# Reading an antibody interface on a DUF4926 protein

The surface this antibody covers is a patch of neighbouring strands and their loops, where hydrophobic side chains lie among charged ones. It belongs to a DUF4926 domain-containing protein from Pseudomonas, and the binder is an Fv, a pair of heavy and light variable domains.

Target sequence: MALSKGDFIKLISADQAKIVLTDWINSREAAPGDIALVEEVYVGEDGQIVRLLCEYRPGFLEWRTVFYEAGLTYELLPSRADVTT

Starting design: VH: QVQLVQSGGEVKKPGASVKVSCKASGYNFTKFYMSWVRQAPGQGLEWMGWINPNTGKTNYEQKFQGRVTMTTDTSTGTAYMELRSLTSDDTAVYYCARGFRSSPKIPRPFGMLVWGQGTTVTVSS VL: DIQLTQSPDSLAVSLGERATINCKSSQSLFDKKFGQNMLAWYQQKPGQPPKLLIYWASNSASGVPDRFSGSGSGTDFTLTISSLQAEDVAVYYCQQDYSDTLTFGGGTKVDIK

Predicted complex (target, then binder):
């Protein structure tokens, strides 16, 4: 099942070989348990690519990482309006 | 703190070489490409090349092929750019600049996010 | 060899007014491998290193004020400063990372009218 713009996810795993670009200074790597909003979805030659806007502090979406979706396993979360945590 | 600190300015005679250092701190040095960019007085930015500190692979702009060598010392987190056979046209400020984090399978850098303070090299007789 | 041509070479804009800077590439910068236009914008103030503003044509780098925006696709790209501030007086450069030889445009100087 493919991710769509606006989906919220909790990462289970992130394959670092599937990073396209990470826009951060603090060298944080996407990790199991990270909560992210799918901010954009792109279609590249090697599959679907997602731009994730990730929490650094709970409840605050603060940093971005762009992955080939095939490099991610995740749990789909309820919509933002239904979840306060 | 993530930062790039470059060696001090140098005055050289034509025909000499210069080696500029760029000490990185606050991040995992081998996970990011390093580019070198120069700027002659009153002129625009000129990309010189990049190095992948993980593999040692380099890519140089054509006009510098044969005159430039970019290296790294991963034990100290330091990048180096050596430019040989200097002429007065090489008088410039030289910058190191770090790209974004990307997969090691991507064979080129994206962008230049963190910049050193610049090193002035003056070539005069 | 990808050539980037910026226009105008310089412009003067009144405080609070819109500044528009163009960058034209000799070939398309749309990289279908990633579905992205591989164009960045930098600001350089006198005596300082450049500062990244925009990457991949329209993505703002961290800490960049909202008045800076990038747009365009293919060969034609624009940096817009929606309401020019005194601290925005600088030279602005576009740069492509479509190829493995990263090249800059010639720069556009922005001054207050």
């Amino acid at each position: 099942m493919a991710l769509s713009k606006g989906d919220f996810i909790k990462l289970i795993s992130a394959d670092q070989a599937k990073i396209v670009l990470t826009d951060w200074i603090n060298s944080r790597e996407a990790a199991p348990g990270d909560i992210a909003l799918v901010e954009e979805v792109y279609v590249g030659e090697d599959g679907q690519i997602v731009r994730l806007l990730c929490e650094y502090r709970p409840g605050f979406l603060e940093w971005r990482t762009v992955f080939y979706e095939a490099g991610l396993t995740y749990e789909l979360l309820p919509s933002r309006a239904d979840v306060t945590t | 703190q993530v930062q790039l600190v470059q060696s001090g300015g140098e005055v050289k005679k034509p025909g000499a070489s210069v080696k500029v250092s760029c000490k990185a701190s606050g991040y995992n040095f081998t996970k990011f490409y390093m580019s070198w960019v120069r700027q002659a007085p009153g002129q625009g930015l000129e990309w010189m090349g990049w190095i992948n500190p993980n593999t040692g692979k380099t890519n140089y702009e054509q006009k510098f092929q044969g005159r430039v060598t970019m290296t790294t010392d991963t034990s100290t987190g330091t990048a180096y750019m050596e430019l040989r056979s200097l002429t007065s046209d090489d008088t410039a400020v030289y910058y190191c600049a770090r790209g974004f984090r990307s997969s090691p399978k991507i064979p080129r850098p994206f962008g230049m996010l963190v910049w050193g303070q610049g090193t002035t090299v003056t070539v005069s007789s | 060899d990808i050539q980037l041509t910026q226009s105008p070479d310089s412009l003067a804009v009144s405080l609070g007014e819109r500044a528009t800077i163009n960058c034209k590439s000799s070939q398309s910068l749309f990289d279908k491998k990633f579905g992205q236009n591989m164009l960045a914008w930098y600001q350089q103030k006198p005596g300082q290193p450049p500062k990244l503003l925009i990457y991949w044509a329209s993505n703002s780098a961290s800490g960049v004020p909202d008045r800076f925006s990038g747009s365009g696709s293919g060969t034609d790209f624009t940096l817009t400063i929606s309401s020019l501030q005194a601290e925005d007086v600088a030279v602005y450069y576009c740069q492509q990372d479509y190829s493995d030889t990263l090249t800059f445009g010639g720069g556009t100087k922005v001054d207050i009218k």

Binder residues carry H: or L: for the heavy or light chain, while target residues have no prefix. Numbering runs sequentially along each chain. All structures here are modelled, and the binding effects estimated from them have not been tested experimentally. Each variant is built on the incumbent, the best design so far, and its substitutions carry forward only if it takes that place.

## CDR-H3 and the loops around it

H:S103 in CDR-H3 touches A17 and hydrogen bonds to the backbones of A17 and I19. L:N59 in CDR-L2 hydrogen bonds to R51. Should we worry that H:S103G/L:N59I will spoil binding?

Prediction: No, binding should improve, and this variant becomes the incumbent. Glycine keeps the I19 backbone bond, H:P104 now meets A17, and isoleucine rests against R51. Covering the arginine's hydrocarbon stem may help, although this pair alone cannot assign credit.

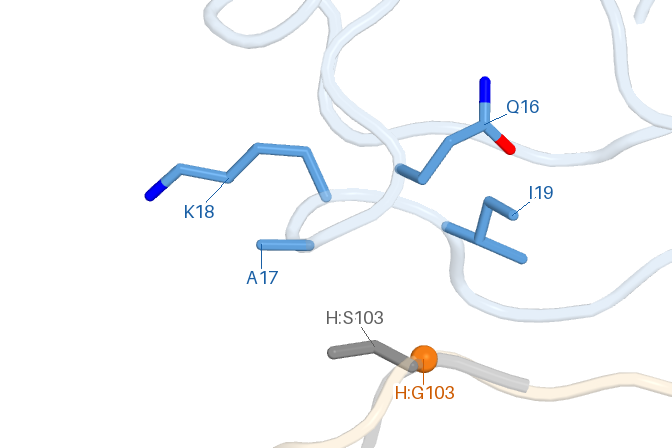
H:S103G beside Q16, A17, K18 and I19, with the old side chain gray, the new one orange and target residues blue. Dashes in these pictures mark polar contacts in a single prediction; a bond that most other predictions lack is treated as absent in the text.

H:R98, at the base of CDR-H3, hydrogen bonds to the I25 backbone, and L:F34 in CDR-L1 lies against V20 and I49. Which binds more strongly, H:R98H/L:F34L or the incumbent?

Prediction: The incumbent is expected to. Histidine finds no steady contact, and leucine only grazes its neighbours. Both replacements may lack the reach of the originals.

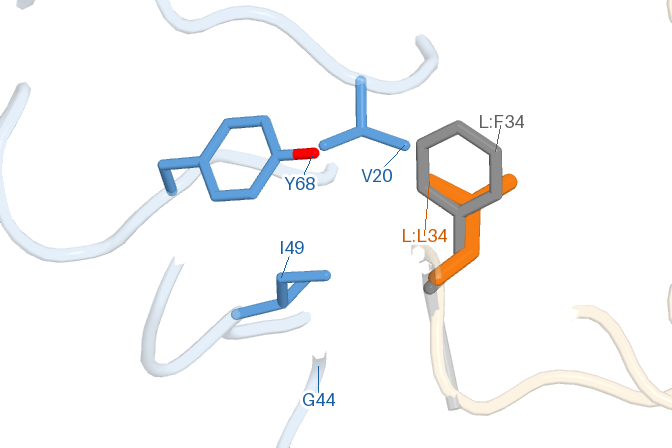
L:F34L with target residues V20, G44, I49 and Y68.

H:R101 in CDR-H3 pairs with the T22 backbone and forms a salt bridge with E29, while L:I59 touches R51. Is H:R101M/L:I59M an improvement or a regression?

Prediction: A regression. The T22 backbone bond and the R51 contact survive, but H:M101 can only lean on E29. Losing the charge pair is a plausible cause.

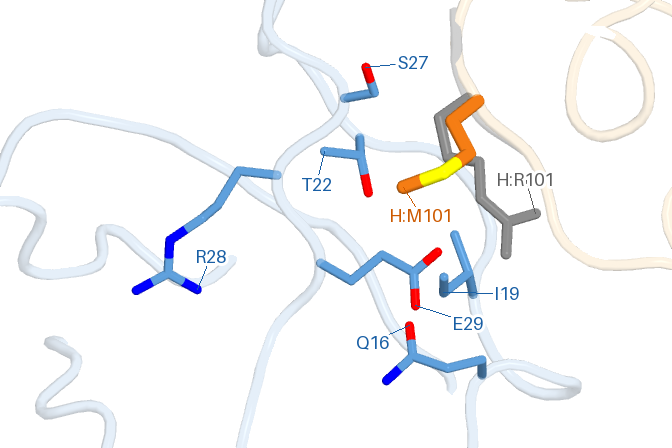
H:R101M among target residues including I19, T22 and E29.

H:R98 holds the I25 backbone, and H:P104, farther along CDR-H3, touches A17. Is there reason to fear H:R98L/H:P104H?

Prediction: Yes, binding is predicted to worsen greatly. Histidine still meets A17, but leucine scarcely reaches I25, and L:Y55 loses its hold on D23. Leucine cannot replace arginine's hydrogen bond, and removing proline may also loosen the loop.

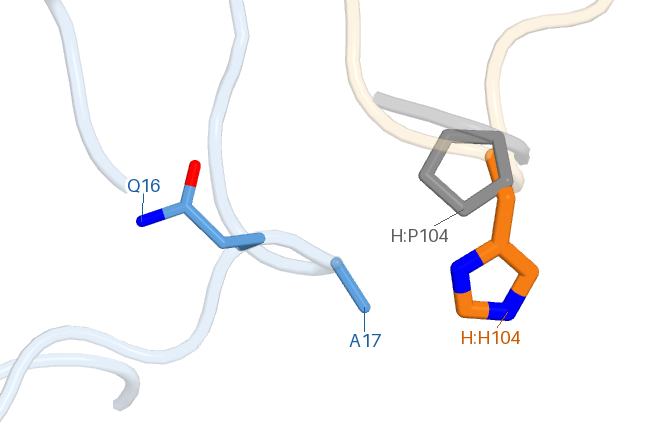
H:P104H next to target residues Q16 and A17.

H:F32 in CDR-H1 rests on S27. How does H:F32I rank against the incumbent?

Prediction: They look equivalent. Isoleucine touches W24 instead, which suggests some freedom here. The bond from L:Y55 to D23 disappears again, so its loss alone is unlikely to explain the previous large drop.

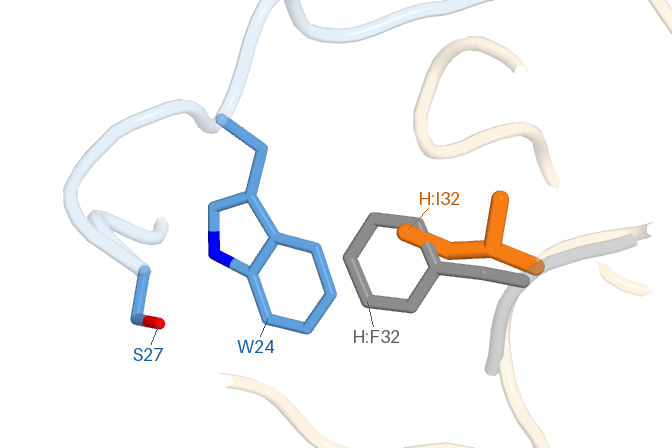
H:F32I with target residues W24 and S27.

## The strands carrying L21 and Y42

H:F110 in CDR-H3 sits against L21, and L:Q36 in CDR-L1 against Y42. Is H:F110L/L:Q36R a step forward or back?

Prediction: A step back. Leucine retains the L21 contact, while arginine gains a salt bridge to E40 and a hydrogen bond to Y42 but lands near the positive R51. Repulsion, or thinner cover over L21, may outweigh the new bonds.

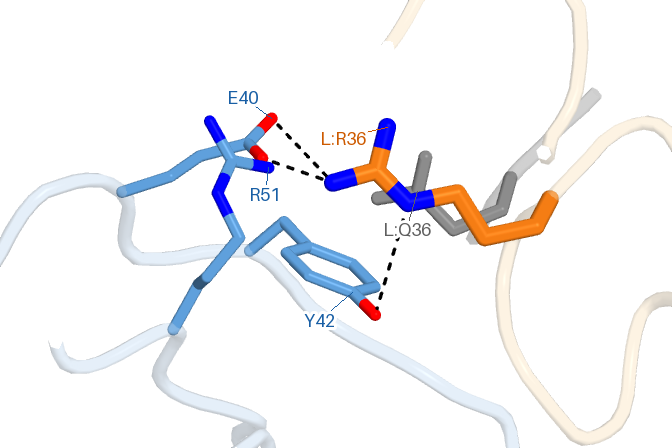
L:Q36R with target residues E40, Y42 and R51.

H:S102 in CDR-H3 only brushes I19, V20 and L21. Could H:S102R wreck binding?

Prediction: No, it seems to leave modelled binding alone. Nearby residues gain contacts with V20, but arginine engages the target as little as serine does, which may explain the tie.

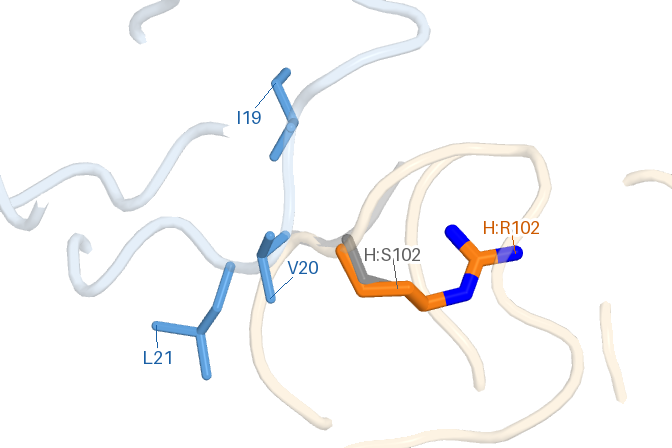
H:S102R alongside target residues I19, V20 and L21.

H:G103 bonds to the I19 backbone, and L:G35 in CDR-L1 skims Y42, V43 and G44. Which holds the target better, H:G103L/L:G35L or the incumbent?

Prediction: The incumbent has the stronger computed binding. H:L103 reaches A17, K18, I19 and Y68, and L:L35 presses on the residues that glycine skims. However, H:P104 leaves A17 and L:K33 loses a backbone bond to E45, so the added bulk may displace both loops.

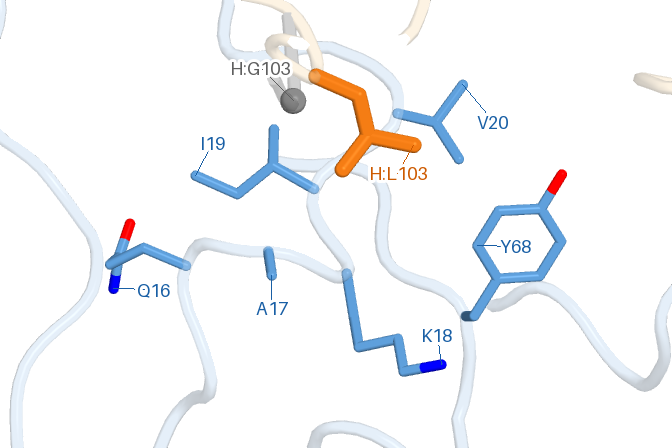
H:G103L among target residues including A17, K18, I19 and Y68.

L:G35A changes only the glycine that skims Y42, V43 and G44. Is it an improvement or a regression?

Prediction: An improvement, and the new incumbent. Alanine makes only faint contact with Y42 and V43, so contacts do not explain the gain. Its methyl group may steady CDR-L1 without crowding it.

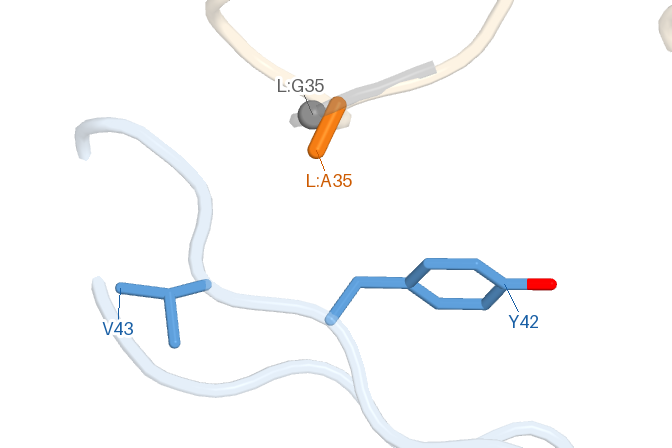
L:G35A beside target residues Y42 and V43.

## The loops around A17 and E29

H:K31 in CDR-H1 forms a salt bridge with E29, and H:G103 pairs with the I19 backbone. Should H:K31N/H:G103L concern us?

Prediction: Yes, binding is expected to weaken. Asparagine has no stable partner, while leucine takes over A17 from H:P104 and loses the I19 bond. Either could be costly, though both variants containing H:G103L have now fallen behind.

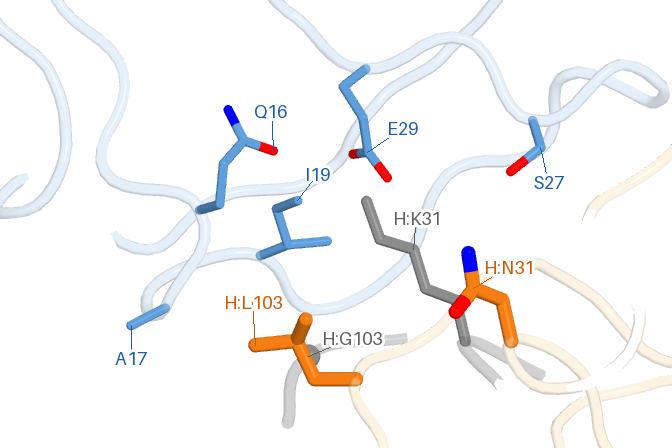
H:K31N/H:G103L with target residues including A17, I19 and E29.

H:R101 engages T22 and E29, and L:I59 now lies against both R51 and R64. Where does H:R101K/L:I59N stand relative to the incumbent?

Prediction: The incumbent should bind far more strongly. Lysine keeps the backbone bond and salt bridge but loses the packing against T22, and asparagine trades its predecessor's packing for a hydrogen bond to R51. Links from H:K31 to E29 and from L:S60 to R64 also vanish. Polar bonds alone apparently cannot replace the fit at these sites.

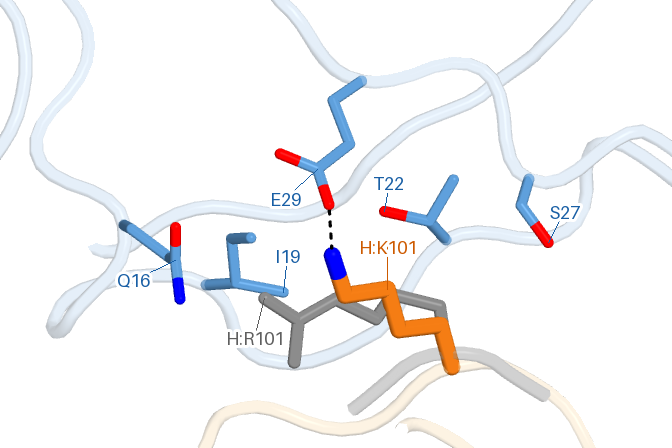
H:R101K among target residues including I19, T22 and E29.

H:G103S restores the starting serine where glycine bonds to the I19 backbone. Is that a gain or a loss?

Prediction: Neither; it performs on par, and glycine stays. Serine keeps the I19 bond and regains A17, which H:P104 gives up. The tie suggests that L:N59I supplies most of the first variant's benefit.

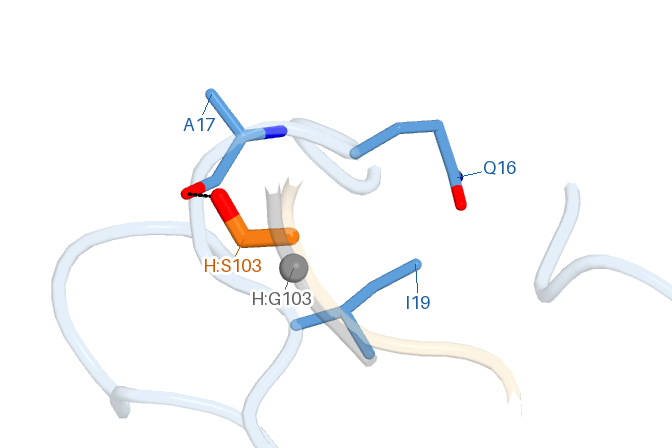
H:G103S beside target residues Q16, A17 and I19.

## The stretch from V20 to D23

L:F34 covers V20 and I49, and L:Q36 touches Y42. Might L:F34Y/L:Q36M damage binding?

Prediction: No, computed binding stays about the same. Both replacements keep their predecessors' partners, so an added hydroxyl on the ring and a neutral side chain of similar length appear to be tolerated.

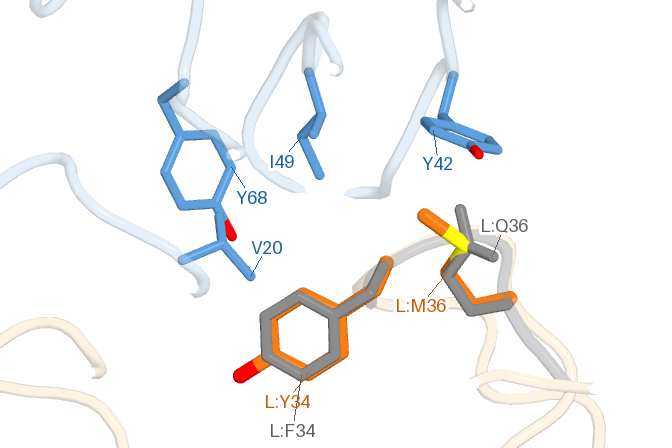
L:F34Y/L:Q36M with target residues V20, Y42, I49 and Y68.

L:K32 in CDR-L1 lies against E45 and bonds to its backbone. The framework residue L:Y55 touches L21 and D23 and hydrogen bonds to the latter. Which is the stronger binder, L:K32R/L:Y55D or the incumbent?

Prediction: The incumbent, by a wide computed margin. The variant cannot be placed reliably on the target, so its contacts are unknown. One reasonable guess is that aspartate uncovers L21 and repels D23.

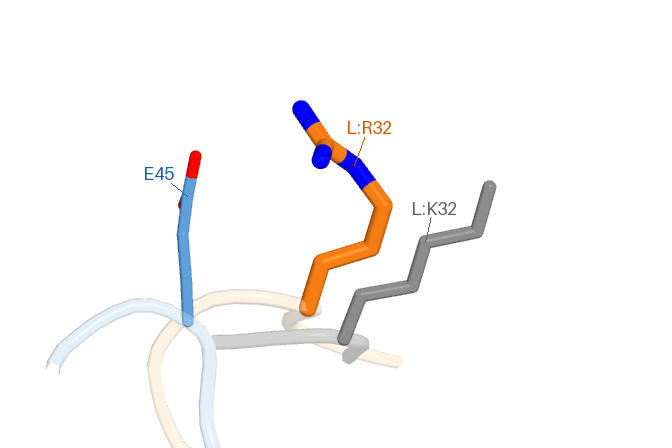
L:K32R with target residue E45.

H:F100 in CDR-H3 lies over L21 and D23, and L:I59 over R51 and R64. Does H:F100W/L:I59E advance the design or set it back?

Prediction: It is a large setback. Tryptophan adds contact with T22, and glutamate forms a salt bridge with R51 and a hydrogen bond with Y42, but L:E59 and L:S60 are both out of contact with R64. The larger ring may fit poorly, or stripping water from glutamate may cost more than its bonds repay.

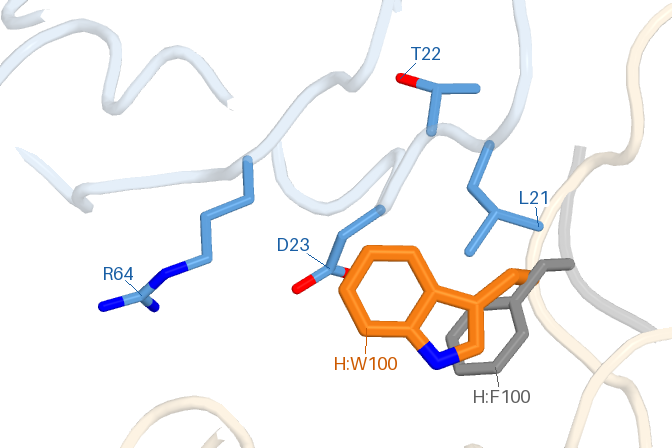
H:F100W with target residues L21, T22, D23 and R64.

L:F34 meets V20 and I49, while L:Y55 spans L21 and D23. Should we be wary of L:F34Y/L:Y55Q?

Prediction: Yes, weaker binding is expected. L:Y34 keeps both partners, but glutamine hardly reaches L21, and neighbouring binder residues let go of V66 and R64. Because L:F34Y is tolerated in an earlier pair, losing the L:Y55 ring is the likelier cause.

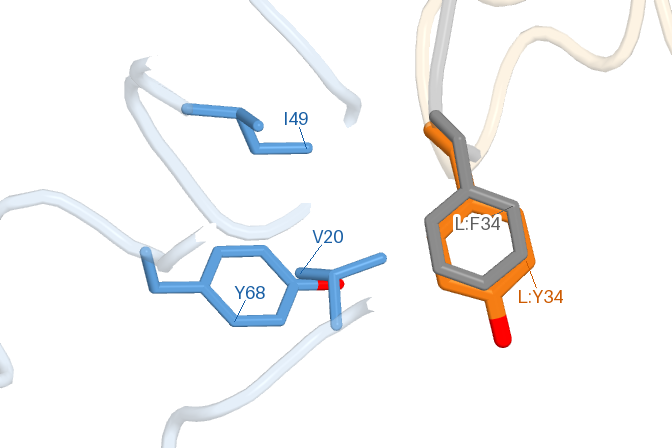
L:F34Y beside target residues V20, I49 and Y68.

H:S102 brushes I19, V20 and L21, and L:F34 rests on V20 and I49. Between H:S102Q/L:F34Y and the incumbent, which binds more tightly?

Prediction: The variant appears stronger in the model and becomes the incumbent. Glutamine itself makes little contact, and tyrosine keeps only V20. Elsewhere, H:R101 settles against I19 and E29 and the L:S62 backbone bonds to D23, although H:K31 loses its salt bridge. The benefit may be indirect, and neither substitution is tested alone.

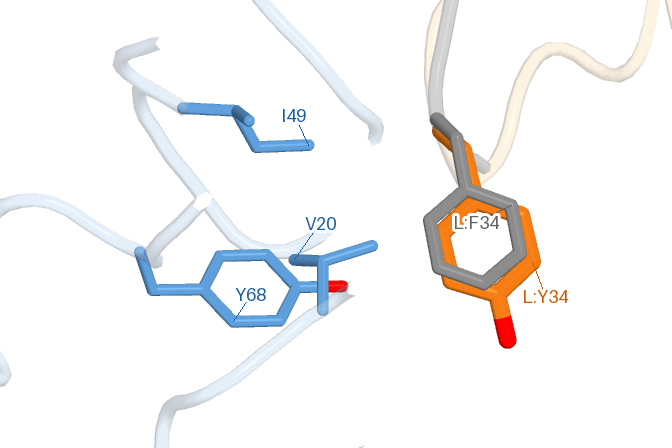
L:F34Y with target residues V20, I49 and Y68.

H:F100 covers L21 and D23, and H:Q102 grazes I19 and V20. Is H:F100K/H:Q102M an improvement or a regression?

Prediction: A large regression. Lysine touches the same two residues and methionine remains peripheral, but H:R101 loses I19 and L:S62 loses D23. Putting a flexible, charged chain in place of a ring beside the hydrophobic L21 is a likely cost, even with D23 nearby.

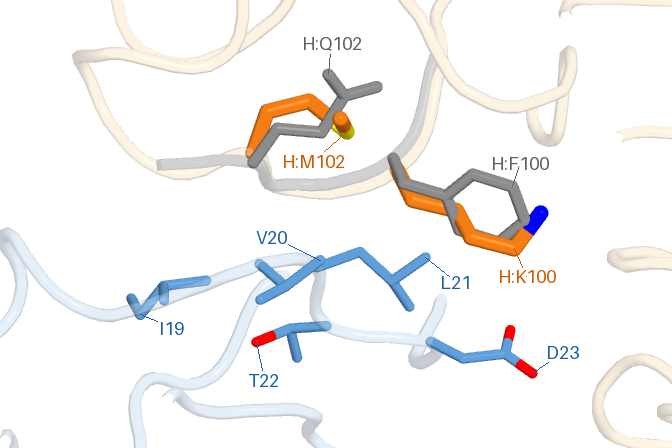
H:F100K/H:Q102M along target residues I19 through D23.

## The whole interface

The best design carries H:S102Q/H:S103G/L:F34Y/L:G35A/L:N59I. It is predicted to bind far better than the starting design, and its interface is modelled with confidence.

Final design: VH: QVQLVQSGGEVKKPGASVKVSCKASGYNFTKFYMSWVRQAPGQGLEWMGWINPNTGKTNYEQKFQGRVTMTTDTSTGTAYMELRSLTSDDTAVYYCARGFRQGPKIPRPFGMLVWGQGTTVTVSS VL: DIQLTQSPDSLAVSLGERATINCKSSQSLFDKKYAQNMLAWYQQKPGQPPKLLIYWASISASGVPDRFSGSGSGTDFTLTISSLQAEDVAVYYCQQDYSDTLTFGGGTKVDIK

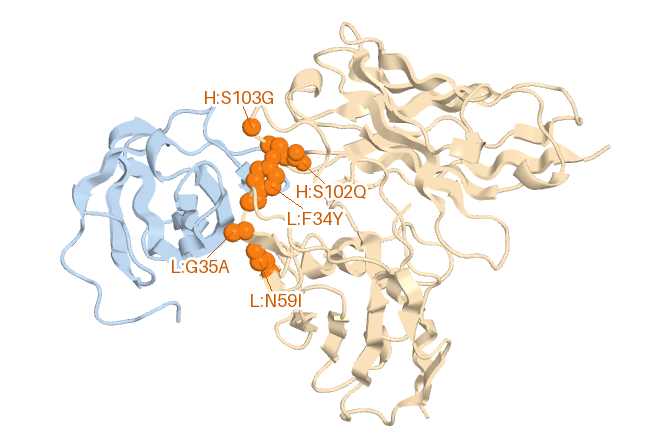
The final complex, with the target pale blue, the binder pale orange and side chains that differ from the start as orange spheres.

The predictions favor aromatic cover over V20 and L21, supplied by H:F100, H:F110, L:Y55, L:W56 and phenylalanine or tyrosine at L:34. Around that centre, they favor keeping the backbone bonds to I19, T22 and E45, along with arginine at H:98 near I25 and at H:101 against T22 and E29. Isoleucine is the preferred choice among those tried at L:59, facing R51 and R64.

Small residues suit two loop positions: alanine at L:35, and glycine or serine at H:103. There is more latitude at H:32 and H:102, and L:36 accepts glutamine or methionine.

The predictions argue against leucine at those two small positions, polar replacements for the central rings, tryptophan at H:100 and a positive charge beside R51. These warnings come from paired substitutions, so individual blame remains uncertain. Several variants gain contacts or salt bridges and still fall behind, so the modelled results favor preserving the hydrophobic fit and backbone pairing over simply adding interactions.